Student: The target is ferrous iron transport protein A from Eubacteriales: MKENLHATKKANALCDLKKGQFGCVNGLDSSEGMNRRLQDIGLIEGTTVECVQLSPGGELAAYLVRGAVMALRTEDAAKVYINKM

The starting nanobody is: QVQLVESGGGSVQAGGSLRLSCAASGSTSSVYAYGWFRQAPGKEREGVAALIIAIDYTYYADSVKGRFTVSLDNAKNTVYLQMNSLKPEDTALYYCAAARDSMLIIRSPSSYDYWGQGTQVTVSA

The two are predicted to dock like this:
């Protein structure tokens, strides 16, 4: 089981997506409890995520994950690693 | 720290309209989302509509899309749910909820930090 994929560098995180962009989840780096909540809604390796809206300052964004919309602050979204699509 | 008081519920015939109101008071400046949920007898509480304030994003359950509209009056700290073309299956206790902390999963009741007491909506055939 891999809870974190990094040690060296990450190309992109969920917070790097702009409105309308898609990413594919490749790892989570939050606390065990937060990782579990994110996984429960489908933020697992291989899952496609779309950024559907950003706040004007970029502090908060809404993401579509497997038919569910979630809002995440940038600090939390930064710990969800993705490959841009 | 945030209190939510719903009003506007009542009885209406199918095809009718109601507007629910949710007055928010207390430490509301950090609330970033409001949601409307409903619970019919014998069913689980389900998300109906939600609004994420800072990003002007609204969510609607498939069963209410095109019939219900959520909106916010910032000056009054009041959230509205306009319900048109009501059906008997819309009969339920309707709750207002607010999210202030942590991650929000828009349809998940556990993502909302504050809740009202609910207002009953009854739609007769």
């Amino acid at each position: 089981m891999k809870e974190n994929l990094h040690a060296t560098k990450k190309a992109n995180a969920l917070c790097d997506l702009k409105k309308g962009q898609f990413g594919c989840v490749n790892g989570l780096d939050s606390s065990e409890g937060m990782n579990r909540r994110l996984q429960d809604i489908g933020l697992i390796e291989g899952t496609t995520v779309e950024c559907v809206q950003l706040s004007p300052g970029g502090e908060l964004a809404a993401y579509l994950v497997r038919g569910a919309v979630m809002a995440l602050r940038t600090e939390d979204a930064a710990k969800v690693y993705i490959n841009k699509m | 720290q945030v209190q939510l008081v719903e009003s506007g519920g009542g009885s209406v015939q199918a095809g009718g309209s109601l507007r629910l109101s949710c007055a928010a008071s207390g430490s509301t400046s950090s609330v970033y989302a409001y949601g409307w949920f409903r619970q019919a007898p014998g069913k689980e509480r389900e998300g109906v509509a939600a609004l994420i304030i800072a990003i002007d994003y609204t969510y609607y359950a498939d069963s209410v899309k095109g019939r219900f509209t959520v909106s916010l009056d910032n000056a009054k700290n009041t959230v509205y749910l306009q319900m048109n073309s009501l059906k008997p299956e819309d009969t339920a206790l309707y709750y207002c909820a607010a999210a202030r902390d942590s991650m929000l999963i828009i349809r998940s009741p556990s993502s909302y930090d504050y809740w009202g007491q609910g207002t009953q909506v009854t739609v007769s055939a």

Tutor: All structures and binding outcomes here are computed predictions, not measurements.

Student: Numbering sequentially along each chain, do the nanobody mutations M103F and I105S together compromise recognition of the target?

Tutor: Yes, predicted recognition is compromised. In the starting CDR3, M103 nestles among target M34, R37, L38, M70 and L72, while I105 touches target I41. The mutant has no reliable pose. A small, polar serine may cover I41 poorly, but this pair cannot separate the two effects.

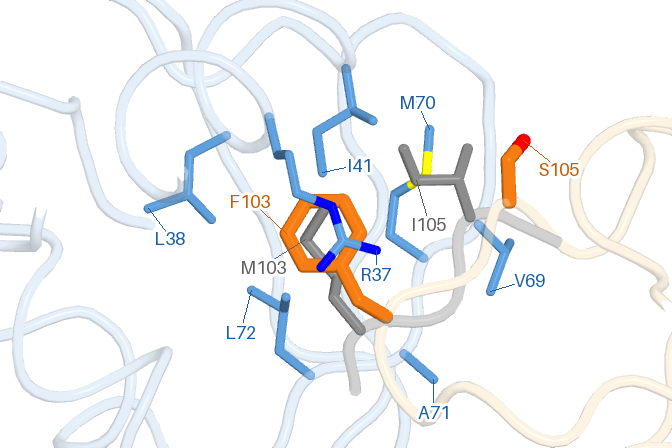
M103F and I105S near target R37, L38, I41 and M70, with old side chains gray, new ones orange and target residues blue. Only one of the repeated predictions is pictured each time, with dashes for its possible hydrogen bonds; the discussion ignores those that don't recur across predictions.

Student: Is binding preserved, improved or reduced with M103F alone?

Tutor: Preserved, by prediction. The ring occupies much the same largely hydrophobic patch, minus target M70. Elsewhere, binder Y32 and S102 pick up target R73, and binder I55 reaches target L60. This points to I105S as the previous liability, at least alongside F103. The starting sequence remains the working design.

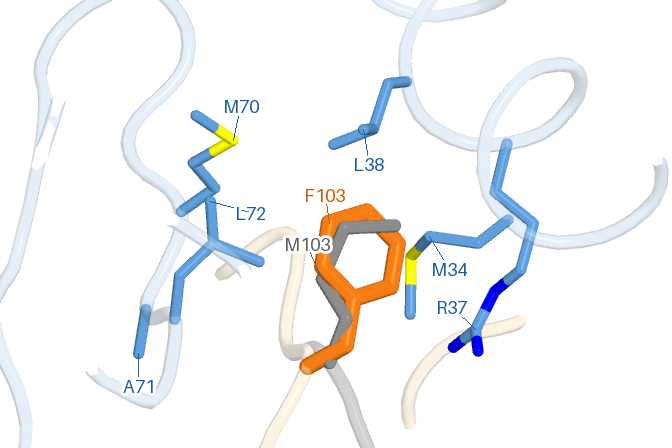
M103F beside target M34, R37, L38, M70 and L72.

Student: Would S102L disrupt binding?

Tutor: No, modelled binding looks undisturbed. This CDR3 serine only grazes target R37 and R73, whereas leucine rests against L60 and R73. Binder I55 also gains target L60, but binder L104 stops packing against target A71. The gains and loss may cancel, and the mutation is not kept.

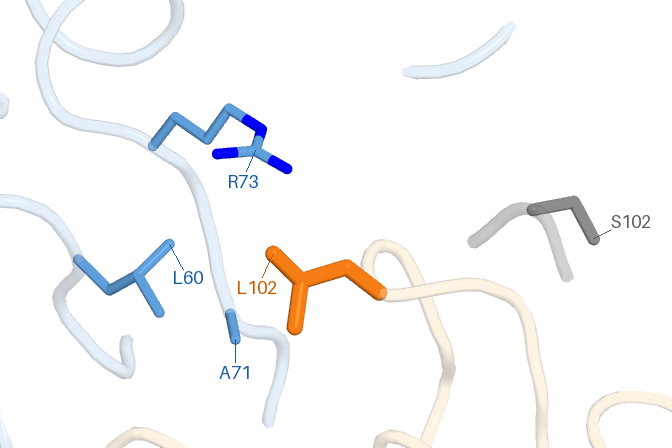
S102L near target L60, A71 and R73, with the old binder laid onto the new pose.

Student: Do L104F and I105V compromise recognition?

Tutor: No, predicted recognition improves, and this becomes the working design. Like leucine, F104 lies against target A71 and shares a backbone hydrogen bond with it. V105 holds target I41 and adds M70, while binder I55 and S102 gain target L60 and R73, respectively. The new hydrophobic pair may fit more snugly, though neither mutation can take the credit alone.

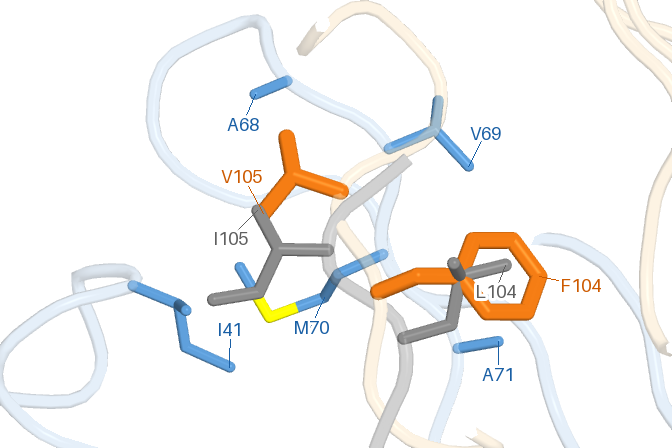
L104F and I105V beside target I41, M70 and A71.

Student: Following A54S with M103F, is binding preserved, improved or reduced?

Tutor: Improved in the prediction, so both are carried forward. In CDR2, residue 54 only brushes the target around P56 and L60, before and after. F103 keeps methionine's partners, now including target I41, and adds M70. Binder D56 gains a backbone hydrogen bond to target Q53, while binder I55 loses target A62. M103F was neutral earlier, so the benefit could come from the serine or from the ring's new neighbours.

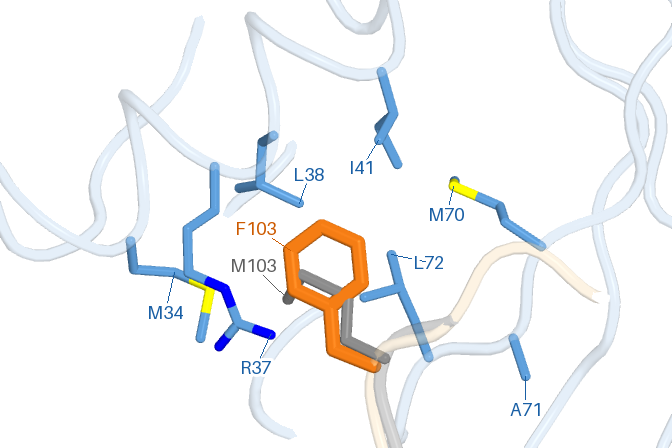
M103F among target M34, R37, L38, I41, M70 and L72.

Student: Would the reversion V105I disrupt binding?

Tutor: Yes, computed binding is weaker, so valine stays. Both side chains meet target I41, and the contacts don't explain the difference. Perhaps isoleucine's extra carbon fits less comfortably now that residues 103 and 104 are aromatic.

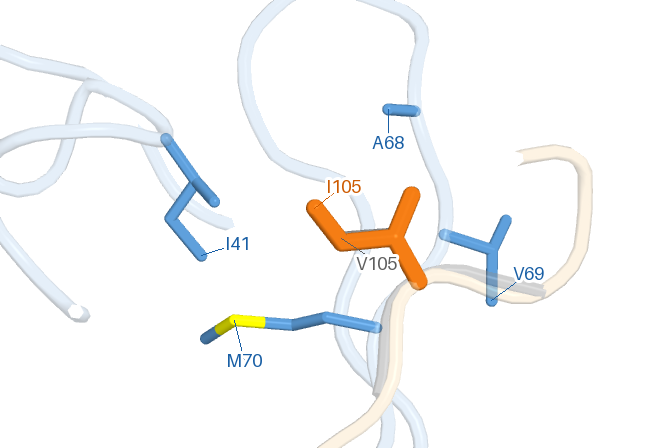
V105I near target I41 and M70.

Student: Do I106S and R107Q compromise recognition?

Tutor: Yes, predicted recognition suffers badly, and both are dropped. In CDR3, I106 packs against target V69 and bonds to it backbone to backbone. Serine keeps that bond but trades the packing for another hydrogen bond. Where R107 made scant contact, glutamine bonds to the backbone of target G67 and V69 and touches A68. Binder D56 loses its bond to target Q53. New polar contacts may not repay the lost hydrophobic cover, though the mutations aren't separated.

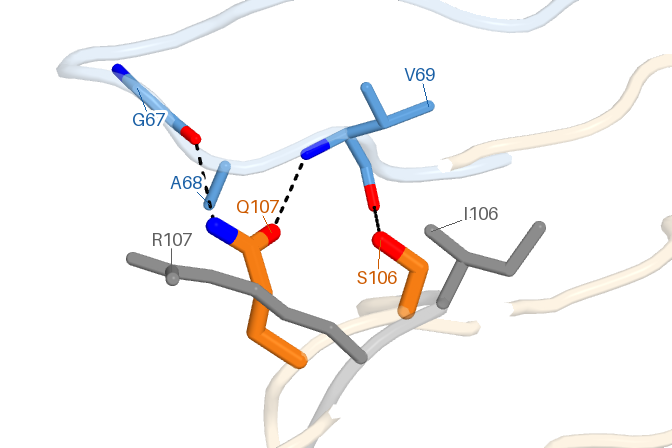
I106S and R107Q beside target G67, A68 and V69.

Student: With I55V, is binding preserved, improved or reduced?

Tutor: The prediction has it preserved. This CDR2 isoleucine lies against target Q53, L54, S55, L60 and A61. Valine gives up only A61, and binder D56 settles against target Q53. A slightly smaller branched side chain seems sufficient, but the working design keeps isoleucine.

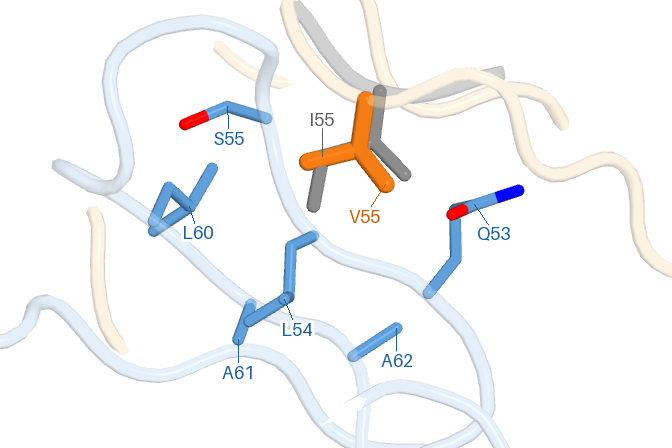
I55V against target Q53, L54, S55, L60 and A61.

Student: Would D56E with F104P disrupt binding?

Tutor: Yes, predicted binding is severely disrupted, with no trustworthy pose, and neither is kept. Binder D56 had bonded to target Q53, and F104 to the backbone of target A71. Proline has no amide hydrogen to donate and restricts backbone shape, so it plausibly spoils the pairing with that strand. The longer glutamate could contribute too.

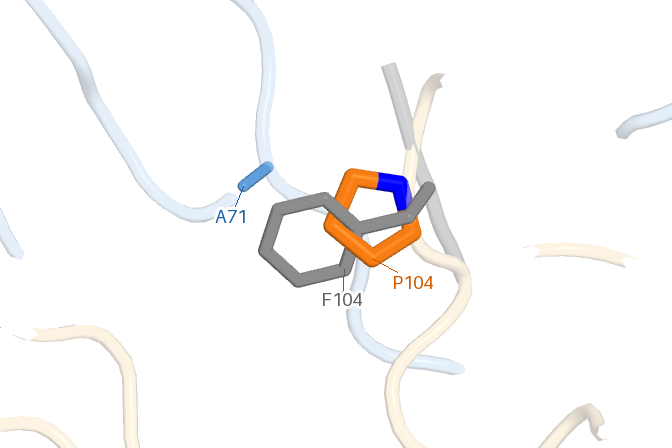
F104P beside target A71.

Student: Does I55W compromise recognition?

Tutor: Yes, heavily, according to the prediction, so isoleucine stays. Again no dependable pose emerges. Since isoleucine and valine both fit between target Q53 and L60, tryptophan is probably too bulky for the space.

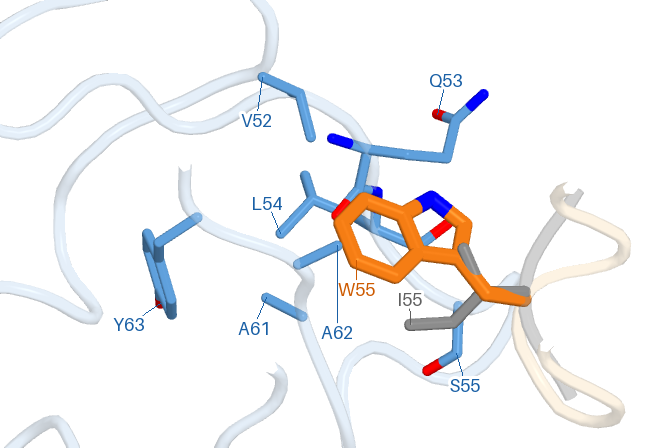
I55W laid onto the earlier design's pose, near target Q53, L54, S55 and A61.

Student: Is binding preserved, improved or reduced after D56L?

Tutor: Reduced, as modelled, and the mutant is set aside. The backbone hydrogen bond to target Q53 disappears, and leucine finds no lasting partner. Binder I55 also loses target A61, and binder F103 loses target M34. Aspartate may help hold CDR2 in a shape that seats the whole interface.

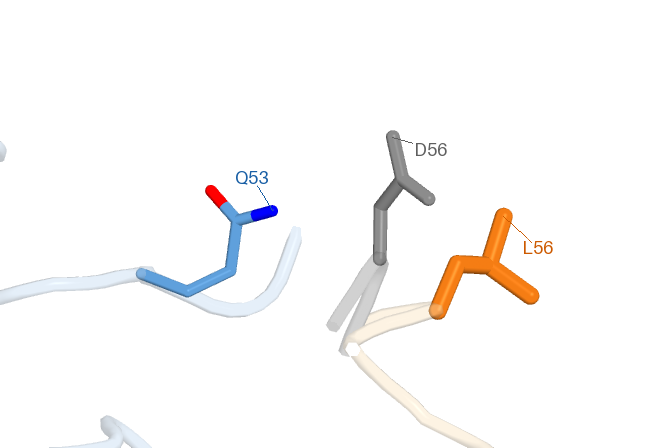
D56L beside target Q53.

Student: Would I52V disrupt binding?

Tutor: Yes, the predicted loss is large, so I52 stays. This CDR2 residue only skims target L60, A62 and A71, and valine skims just L60. Such faint contacts hardly explain the drop. Isoleucine might fill a small gap or brace the binding loops.

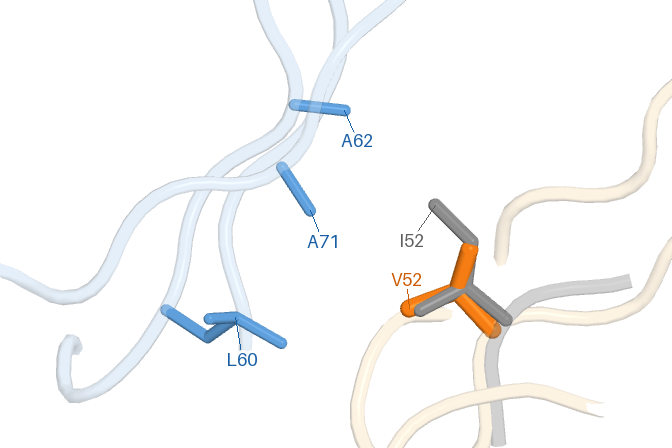
I52V near target L60, A62 and A71.

Student: Does R100T compromise recognition?

Tutor: No, predicted recognition improves greatly, and T100 enters the working design. Neither side chain at this CDR3 position touches the target consistently, so contacts offer no explanation. Threonine might favor the loop's bound shape, or removing a positive charge might ease the approach to target R37 and R73.

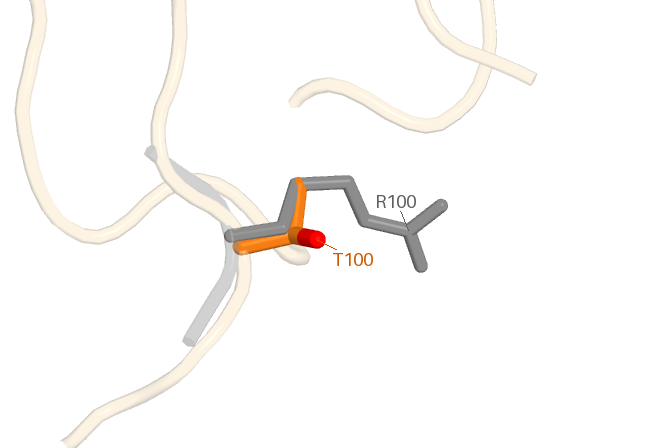
R100T, with no target residue close enough to be drawn.

Student: Following D56L with D101E, is binding preserved, improved or reduced?

Tutor: Predicted binding is reduced, and neither is adopted. In CDR3, D101 forms a salt bridge with target R37, which glutamate maintains. L56 again forfeits the bond to target Q53, and binder I55 loses target L60 and A61. Binder F103 gains target M70 but loses its backbone hydrogen bond to R37. D56L was unfavorable alone, so it may account for this result.

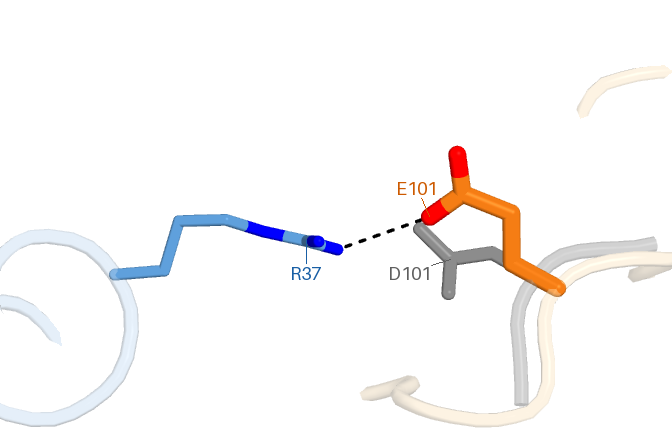
D101E beside target R37.

Student: Would R107S disrupt binding?

Tutor: No, it enhances predicted binding and is carried forward. Arginine by now leans on target A68, which serine hardly reaches, but binder F103 gains contact with target M70. Shedding a long, charged side chain may let CDR3 settle better. It also shows that arginine is dispensable here, which casts more suspicion on I106S in the earlier pair.

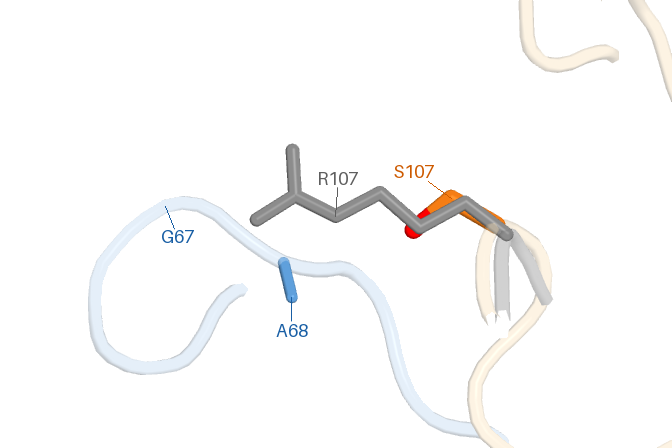
R107S near target G67 and A68.

Student: Do F103H and I106V compromise recognition?

Tutor: Yes, predicted recognition falls sharply, and both are discarded. F103 spans target M34, R37, L38, I41, M70 and L72, with a backbone hydrogen bond to R37. Histidine retains only M34, and binder D101 loses its salt bridge to target R37. V106 keeps both the backbone bond and the packing with target V69. The more polar histidine is thus the likelier cause, although it isn't tested alone.

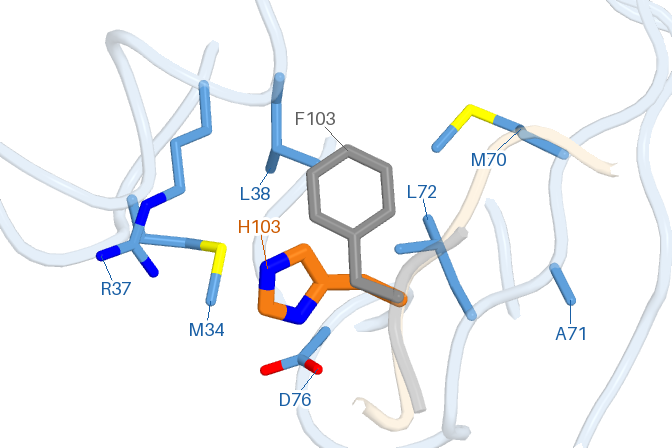
F103H near target M34, R37, L38, M70 and L72.

Student: Which design comes out best overall?

Tutor: The one carrying A54S, R100T, M103F, L104F, I105V and R107S. It has a confidently modelled interface and is predicted to bind far better than the start: QVQLVESGGGSVQAGGSLRLSCAASGSTSSVYAYGWFRQAPGKEREGVAALIISIDYTYYADSVKGRFTVSLDNAKNTVYLQMNSLKPEDTALYYCAAATDSFFVISSPSSYDYWGQGTQVTVSA

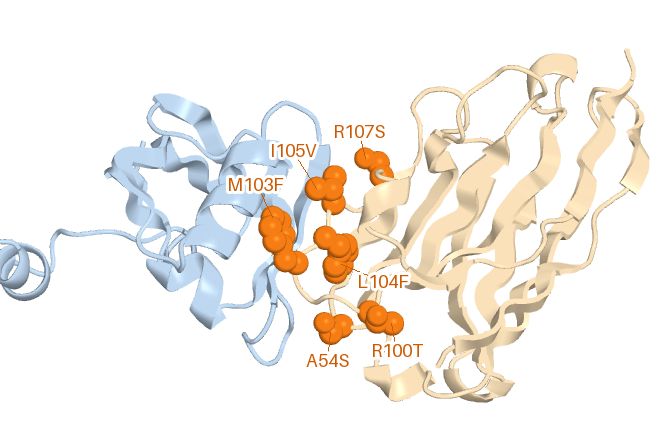
The final complex, with the target pale blue, the binder pale orange and side chains that differ from the start as orange spheres.

Student: What does this target want from a binder?

Tutor: The predictions favor a hydrophobic CDR3 lying along a target strand, with backbone hydrogen bonds from binder 104 to target A71 and from binder 106 to target V69. The best design has phenylalanine at 104 and isoleucine at 106. Position 103 suits a large nonpolar side chain, phenylalanine or methionine, between the target's M34 to I41 helix and its M70 and L72. At 105, valine is preferred to isoleucine against target I41. Alongside, binder D101 pairs with target R37, and binder S102 bonds to target R73.

In CDR2, the predictions favor isoleucine at 52, isoleucine or valine at 55, and aspartate at 56 next to target Q53. Binder Y57 lies against target V52, Q53 and V69. Threonine at 100 and serine at 107 fare better than arginine, despite little or no target contact.

They argue against tryptophan at 55, valine at 52 and leucine at 56. Proline at 104, histidine at 103 and serine at 105 or 106 also look best avoided, although that evidence comes from paired mutations.